# Nanobody substitutions against a bacterial rubrerythrin diiron-binding domain-containing protein

Target sequence: MSHQRNEPLDWNTMSIEDVLLLAIEDEEQARDYYRHAAGLTGNAHTRATLLRLSEMEQGHADQLRAELQELQMQKELETGIAD

Starting nanobody, numbered sequentially along the chain: QVQLVESGGGLVQPGGSLRLSCAASGSISGLSYMGWYRQAPGKQRELVAHISRFGYTNYADSVKGRFTISRDNAKNTVYLQMNSLKPEDTAVYYCNEGSGEDYNWFEPRPSPDDSWGQGTQVTVSS

The predicted pose of the binder on its target:
């Protein structure tokens, strides 16, 4: 169950920032799920594939965190233009 | 800086229920995870439950099926509904908040940067 959310999301109230935050949560949960699964399998090929999937999800999370940072910096510039 | 205020502890008979609340204030990250650890006398502090902003949950095996964590993001408040309480649930329950990107949802552990409440006592006694 820790791989799945406990309640449905309300898409009508989500901002673009909320969508990025949600996407980061999903990627990092998947990263951790694959790492966990890799620790449970006795099959070396399966373990290697799961670790590669986990690394892929880490890369996706890193990209999304960079996008979030860019969005947050853009918002700060828009509110700070009174100079 | 996040400030955490717990409430809802108390004395209850075995089989009873309690609901803990924790209100957070301050600079709460959009990627925060909030929840509860507990510490019984002479024991190490242990995870009870965590919840992410968007509803991913993690429970200690000892409380699965009996405890339910939920979160109200508009109030920055997390709730722990504790049903079917047992004497071994007796502990001080500490609200916890963190947001580190190195957090592992399947192997959660406290980080030095986490925020903590002062604790609320739960006592289950016949």

All structures and binding effects described here were computed, and none were measured.

## The CDR2 loop

The first mutant changed binder arginine 53 to glutamate and threonine 57 to serine. Arg53 had hydrogen-bonded through its backbone to target Glu25, while Thr57 grazed target Ser2 and Asn6. Computed binding went down sharply, and the model could not place the nanobody reliably. A new negative charge near target Asp18 and Glu25 may have been repelled, although the two substitutions were not tested separately.

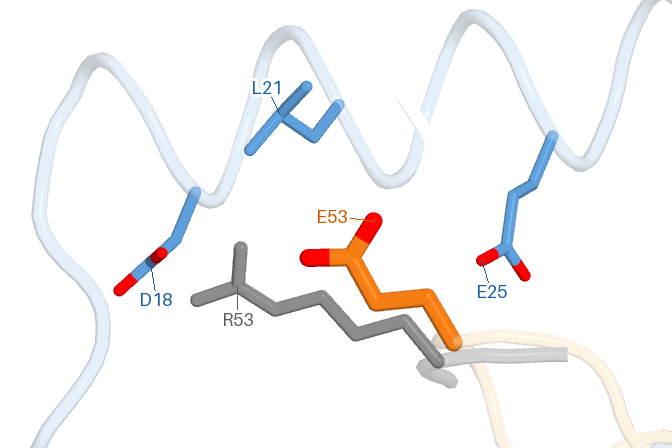
Arginine 53 to glutamate, laid onto the parent's pose near target Asp18, Leu21 and Glu25, with the old side chain gray, the new one orange and target residues blue. These views use one predicted model apiece and draw its polar contacts as dashes; the discussion ignores those that don't recur across predictions.

Binder phenylalanine 54 to arginine came next. Its ring had rested against target Leu9, Met14, Asp18, Leu21, Leu22 and Glu25, with its backbone bonded to Arg5 and Glu25. The substitution was predicted to be strongly deleterious. No dependable pose emerged, plausibly because a charged side chain was a poor fit for this largely hydrophobic patch.

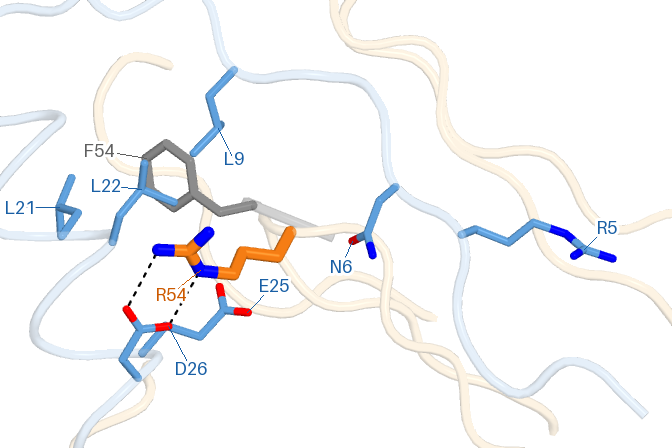
Phenylalanine 54 to arginine, with target Arg5, Leu9, Leu21, Leu22 and Glu25.

Binder phenylalanine 54 to serine put a small polar residue on the same patch. This mutant was inferior by the score. Ser54 hydrogen-bonded to target Arg5 and Glu25 but no longer reached the leucines or Met14. The polar contacts apparently could not replace the nonpolar surface that the ring had buried.

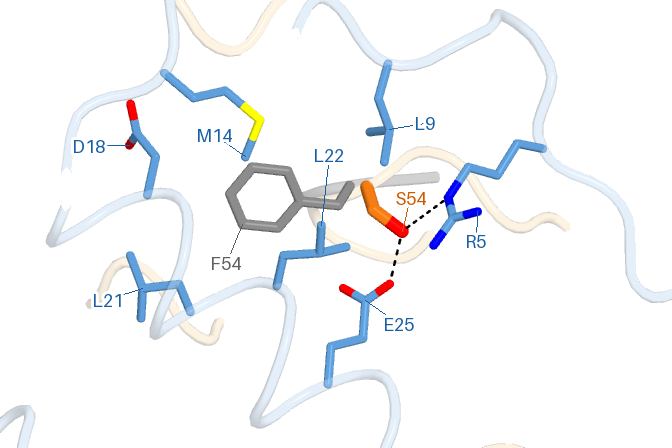
Phenylalanine 54 to serine, with target Arg5, Leu9, Met14, Leu21, Leu22 and Glu25.

## CDR3 and its neighbours across the target helices

Binder arginine 53 to tyrosine was paired with phenylalanine 106 to tyrosine. Arg53 had supplied the backbone bond to target Glu25, and Phe106 had lain against target Asp32, Tyr33 and His36. By the model, the mutant was more likely to bind, and it became the parent sequence. Both tyrosines kept those contacts, and binder Phe54 also settled against target Arg5. The hydroxyl added at 106 may have helped, but neither substitution could be credited alone.

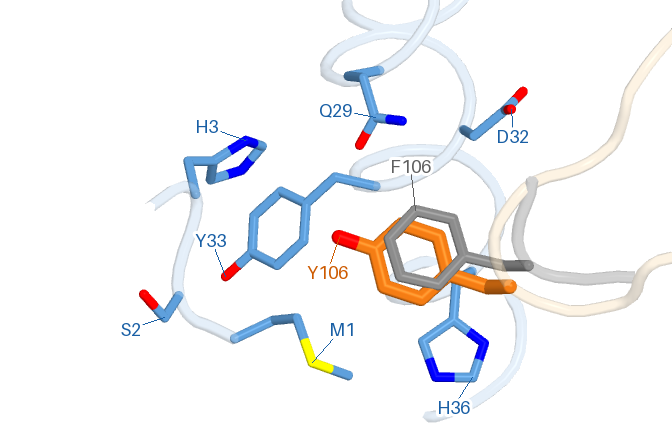
Phenylalanine 106 to tyrosine, with target Met1, His3, Asp32, Tyr33 and His36.

Binder glutamate 101 to arginine reversed a charge. Glu101 had formed a salt bridge with target Arg65 and a backbone bond to Arg31, and in the starting model it sat close to the acidic Glu28 and Asp62. Computed binding went up, so Arg101 joined the parent sequence. It kept the backbone bond, lay along target Gln58 and formed a salt bridge with Asp62. A positive charge probably suited this acidic neighbourhood better, even at the cost of the original ion pair.

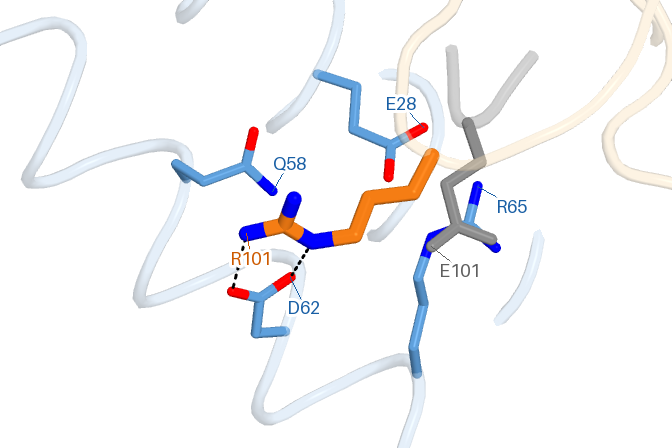
Glutamate 101 to arginine, with target Glu28, Gln58, Asp62 and Arg65.

Binder serine 52 to glycine was combined with tyrosine 106 to leucine. Ser52 had hydrogen-bonded to target Glu25. In the current parent, Tyr106 touched target Met1, Asp32, Tyr33 and His36 and hydrogen-bonded to His3. The pair was far inferior by the score and gave no trustworthy complex. Removing a hydroxyl from one loop and a ring from another may have loosened two anchors at once.

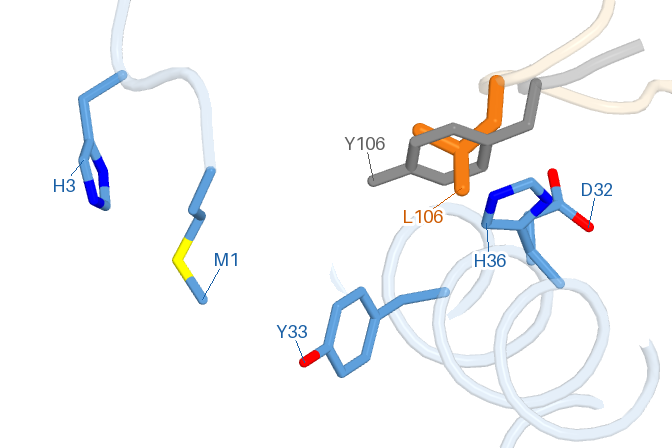
Tyrosine 106 to leucine, with target Met1, His3, Asp32, Tyr33 and His36.

## The target's leucine patch

Another mutant carried binder tyrosine 53 to aspartate and phenylalanine 54 to lysine. Both old residues had backbone bonds to target Glu25, and Phe54 covered the leucine patch. The model judged it much less likely to bind. Asp53 put a negative charge beside Glu25, while Lys54 kept target Leu21 and Leu22 but lost Arg5, Leu9, Met14 and Asp18. Repulsion and poorer hydrophobic coverage could both have contributed.

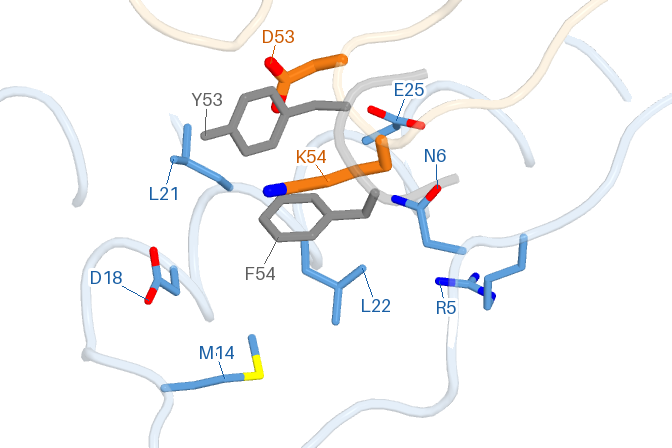
Tyrosine 53 to aspartate and phenylalanine 54 to lysine, with target Arg5, Met14, Asp18, Leu21, Leu22 and Glu25.

## The aromatic pair at target Asp32

Binder tryptophan 105 to phenylalanine and tyrosine 106 to phenylalanine kept both positions aromatic. Trp105 had leaned on target Gln29 and Asp32, with a backbone bond to the latter, while Tyr106 bonded to His3. The combination was predicted to be highly deleterious. Phe105 retained the backbone bond but no longer lay against Asp32, and Phe106 lost the His3 bond and the Met1 contact. Binder Tyr33 also lost its bond to target Gln29. Ring size and polar groups seemed to matter beyond aromaticity alone.

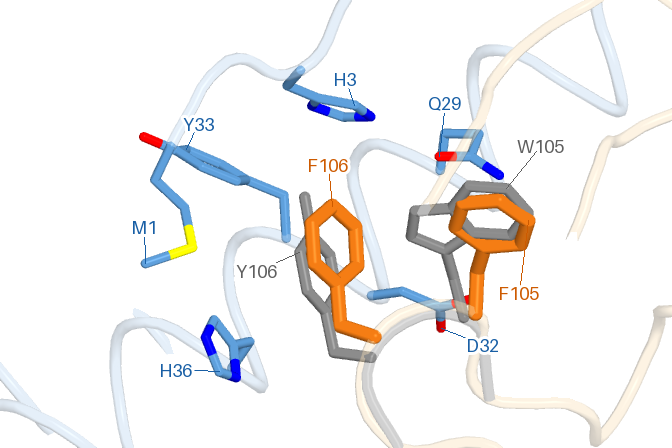
Tryptophan 105 and tyrosine 106 to phenylalanine, with target Met1, His3, Gln29, Asp32, Tyr33 and His36.

## CDR1 and the start of CDR3

Binder leucine 31 to tyrosine accompanied glycine 100 to tyrosine. Leu31 had nestled against target Leu21 and Ile24, whereas Gly100 only brushed Arg65. Computed binding fell steeply. Tyr31 lost Ile24, Tyr100 made only glancing contacts, and the bond from binder Tyr33 to target Gln29 disappeared. One or both rings may have been too bulky to seat well.

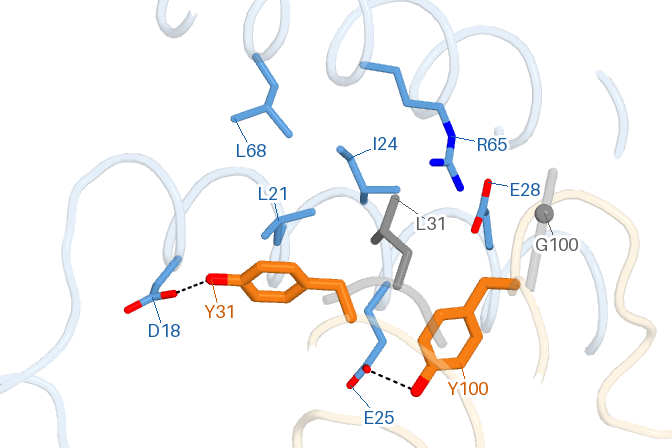
Leucine 31 and glycine 100 to tyrosine, with target Leu21, Ile24, Glu25, Glu28 and Arg65.

Binder glycine 100 to leucine was then tried with arginine 101 to lysine, altering the residue that brushed target Arg65 and the one paired with Asp62. The score ranked this mutant far below the parent sequence. Leu100 reached target Glu25, but Lys101 lost the salt bridge, the Gln58 contact and the backbone bond to Arg31. Lysine may have lacked arginine's reach, or the leucine may have displaced the loop.

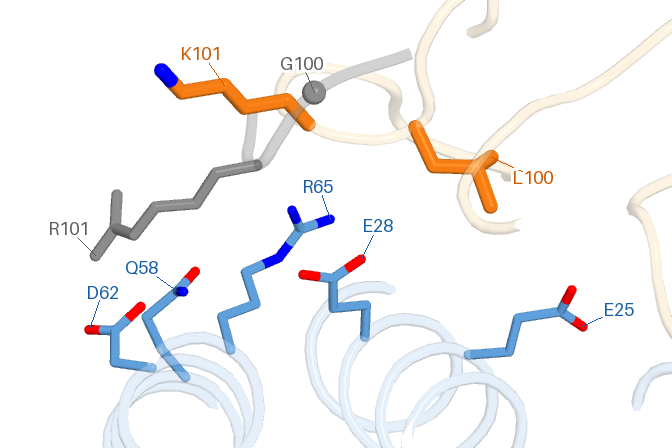
Glycine 100 to leucine and arginine 101 to lysine, with target Glu25, Glu28, Gln58, Asp62 and Arg65.

Binder tyrosine 33 to glutamate replaced a residue that had hydrogen-bonded to target Gln29. The mutant was less likely to bind, by the model. Glu33 found no stable partner, and binder Arg101 and Tyr103 lost their backbone bonds to target Arg31, although other CDR3 residues gained contacts with target Asp32 and His36. The tyrosine may therefore have helped position CDR3.

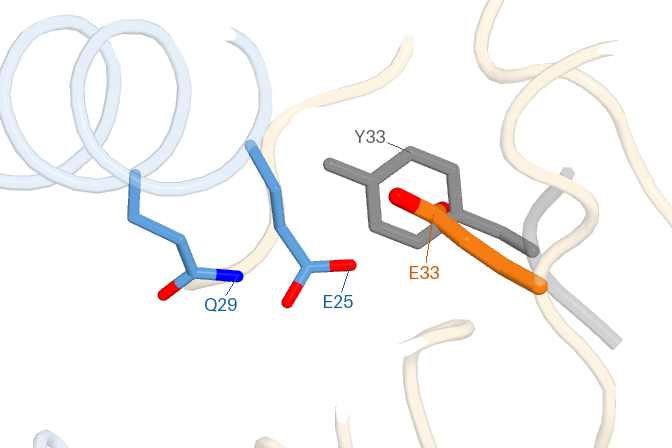
Tyrosine 33 to glutamate, with target Glu25 and Gln29.

Binder glycine 98 to alanine and glycine 100 to serine each added a small side chain. Gly98 had made no persistent target contact, and Gly100 had only skimmed target Arg65. The pair was predicted to be beneficial, and both entered the parent sequence. Ser100 hydrogen-bonded to target Glu28 and Arg65 and, through its backbone, to Arg31. A small polar group appeared to fit where tyrosine and leucine had made no such bonds. Ala98 still lacked a steady partner but may have stiffened the loop, so the credit could not be divided.

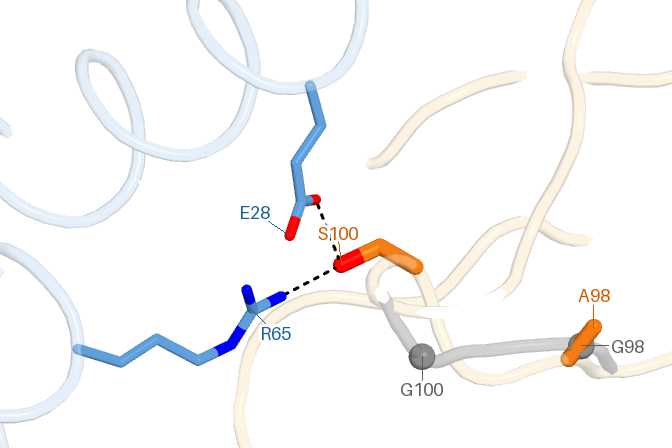
Glycine 98 to alanine and glycine 100 to serine, with the old binder laid onto the new pose beside target Glu28 and Arg65.

## The aromatic stretch of CDR3

Binder tryptophan 105 to serine and tyrosine 106 to leucine removed the rings spanning target Gln29, Asp32, Tyr33 and His36. A large drop in computed binding followed. Ser105 added a hydrogen bond to Asp32 but left Gln29, and Leu106 lost target Met1 and His3. The extra bond probably did little to offset the lost ring surface.

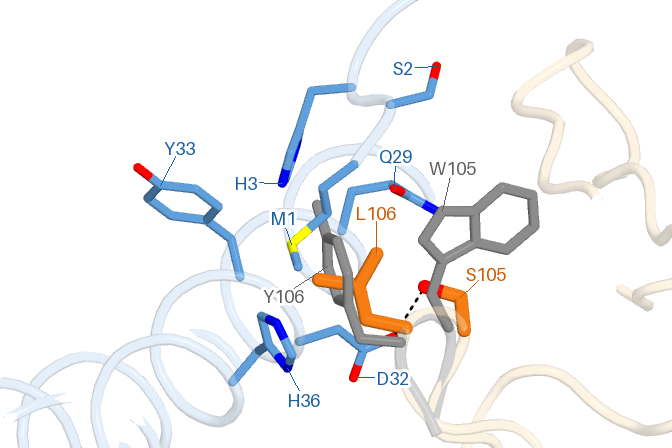
Tryptophan 105 to serine and tyrosine 106 to leucine, with target Met1, His3, Gln29, Asp32, Tyr33 and His36.

Binder tyrosine 103 to phenylalanine removed the hydroxyl from a residue whose only target contact was a backbone bond to Arg31. It was predicted to be deleterious. That bond survived, so the contacts did not explain the result.

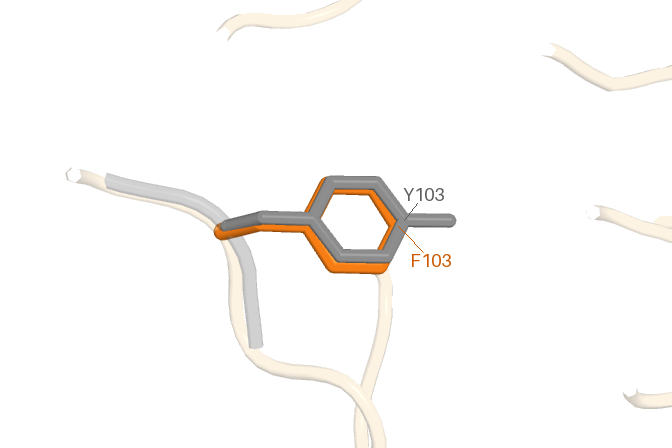
Tyrosine 103 to phenylalanine, with no target residue near enough to be drawn.

Binder serine 52 to glycine was revisited with tyrosine 106 to histidine, affecting the partners of target Glu25 and His3, respectively. This mutant was inferior to the parent sequence by the score. Gly52 lost the Glu25 bond, and His106 retained only target Asp32 and His36. The decline was milder than in the earlier mutant with leucine at 106, hinting that a polar ring was the closer stand-in, though the parents differed.

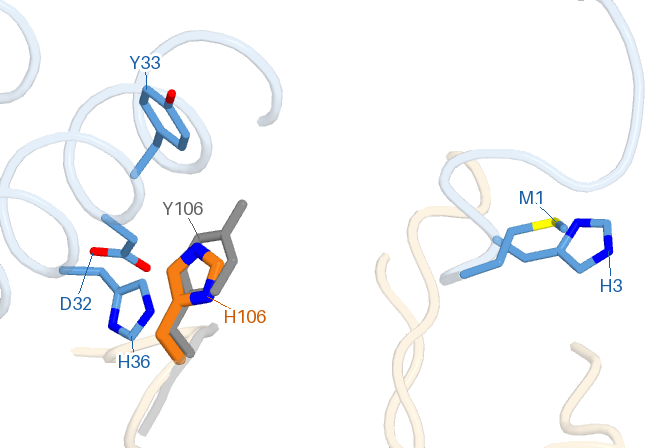
Tyrosine 106 to histidine, with target Met1, His3, Asp32, Tyr33 and His36.

Binder tryptophan 105 to leucine and tyrosine 106 to arginine again replaced the rings around target Asp32. The model found binding much less likely and settled on no reliable arrangement. Although arginine could in principle pair with Asp32, flexible side chains seemed unable to substitute for the broad, flat rings.

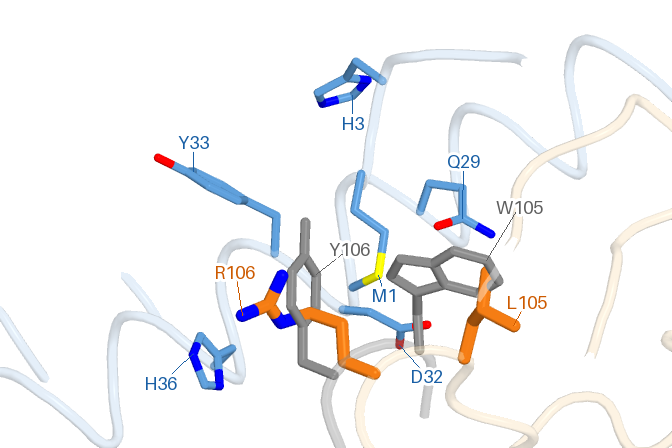
Tryptophan 105 to leucine and tyrosine 106 to arginine, with target Met1, His3, Gln29, Asp32, Tyr33 and His36.

## CDR2 and CDR3 together

Binder phenylalanine 54 to asparagine was joined by tyrosine 106 to leucine. The old rings had covered the target's leucine patch and its Tyr33 and His36, respectively. Computed binding went far down. Asn54 hydrogen-bonded to target Glu25 and the Leu21 backbone but lost Arg5, Leu9 and Asp18, while Leu106 lost the His3 bond. As with serine at 54, polar bonds seemed a poor trade for the ring, though the leucine may have shared the blame.

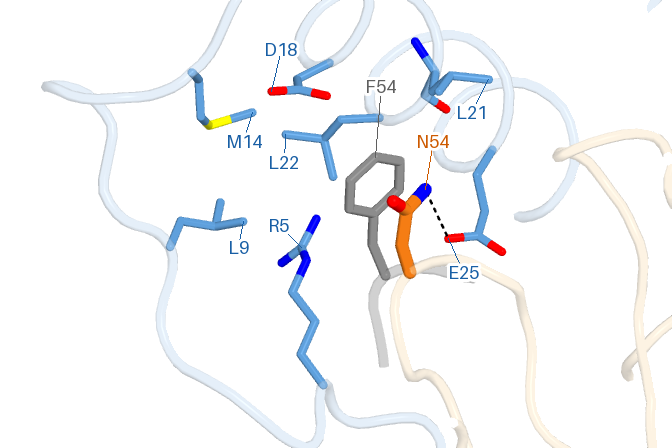
Phenylalanine 54 to asparagine, with target Arg5, Leu9, Asp18, Leu21, Leu22 and Glu25.

Binder phenylalanine 54 to tyrosine was tested with asparagine 104 to tyrosine. Phe54 had occupied the leucine patch, and Asn104 had lightly touched target Asp32 and Arg35. The mutant was markedly inferior by the score. Tyr54 kept most of its contacts and bonded to target Asp18, and Tyr104 lay against Asp32 and Arg35, but binder Leu31 and Ser52 no longer pressed against target Glu25. The extra bulk may have shifted the fit, though the contacts explained so large a drop poorly.

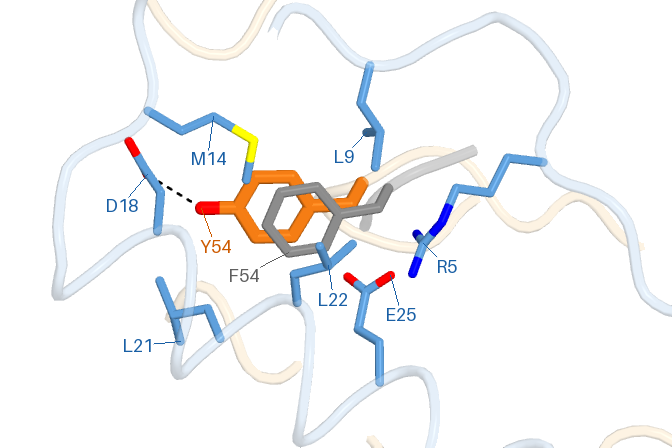
Phenylalanine 54 to tyrosine, with target Arg5, Leu9, Asp18, Leu21, Leu22 and Glu25.

## What the target wants from a binder

The best design carried arginine 53 to tyrosine, glycine 98 to alanine, glycine 100 to serine, glutamate 101 to arginine and phenylalanine 106 to tyrosine. It was far superior to the starting nanobody by the score, with a confidently modelled interface.

Final sequence: QVQLVESGGGLVQPGGSLRLSCAASGSISGLSYMGWYRQAPGKQRELVAHISYFGYTNYADSVKGRFTISRDNAKNTVYLQMNSLKPEDTAVYYCNEASSRDYNWYEPRPSPDDSWGQGTQVTVSS

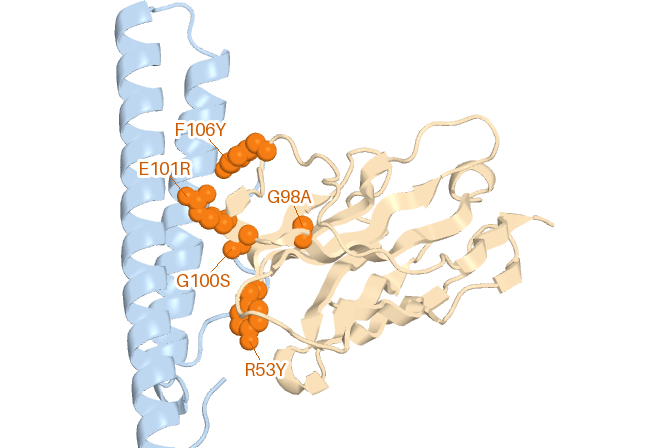
The final complex, with the target pale blue, the binder pale orange and side chains that differ from the start as orange spheres.

The predictions favored phenylalanine at binder position 54, covering target Leu9, Leu21 and Leu22, with Leu31 beside target Leu21 and Ile24. Around target Glu25, they favored hydrogen bonds from binder Ser52 and the backbone of residues 53 and 54. Binder Gly55 and Tyr56, never varied, engaged the target's N-terminal segment.

In CDR3, the model preferred a small polar residue at 100 between target Glu28 and Arg65, arginine at 101 for target Asp62, and tyrosine at 103. It also favored Trp105 and Tyr106 over target Gln29, Asp32, Tyr33 and His36, with binder Tyr33 bonding to Gln29 from CDR1.

The predictions argued against acidic residues at binder positions 33 and 53, polar or charged residues at 54, bulk at 100, and smaller or nonaromatic side chains at 105 and 106. The evidence was most direct at 33, 54, 101 and 103, where substitutions were tested singly.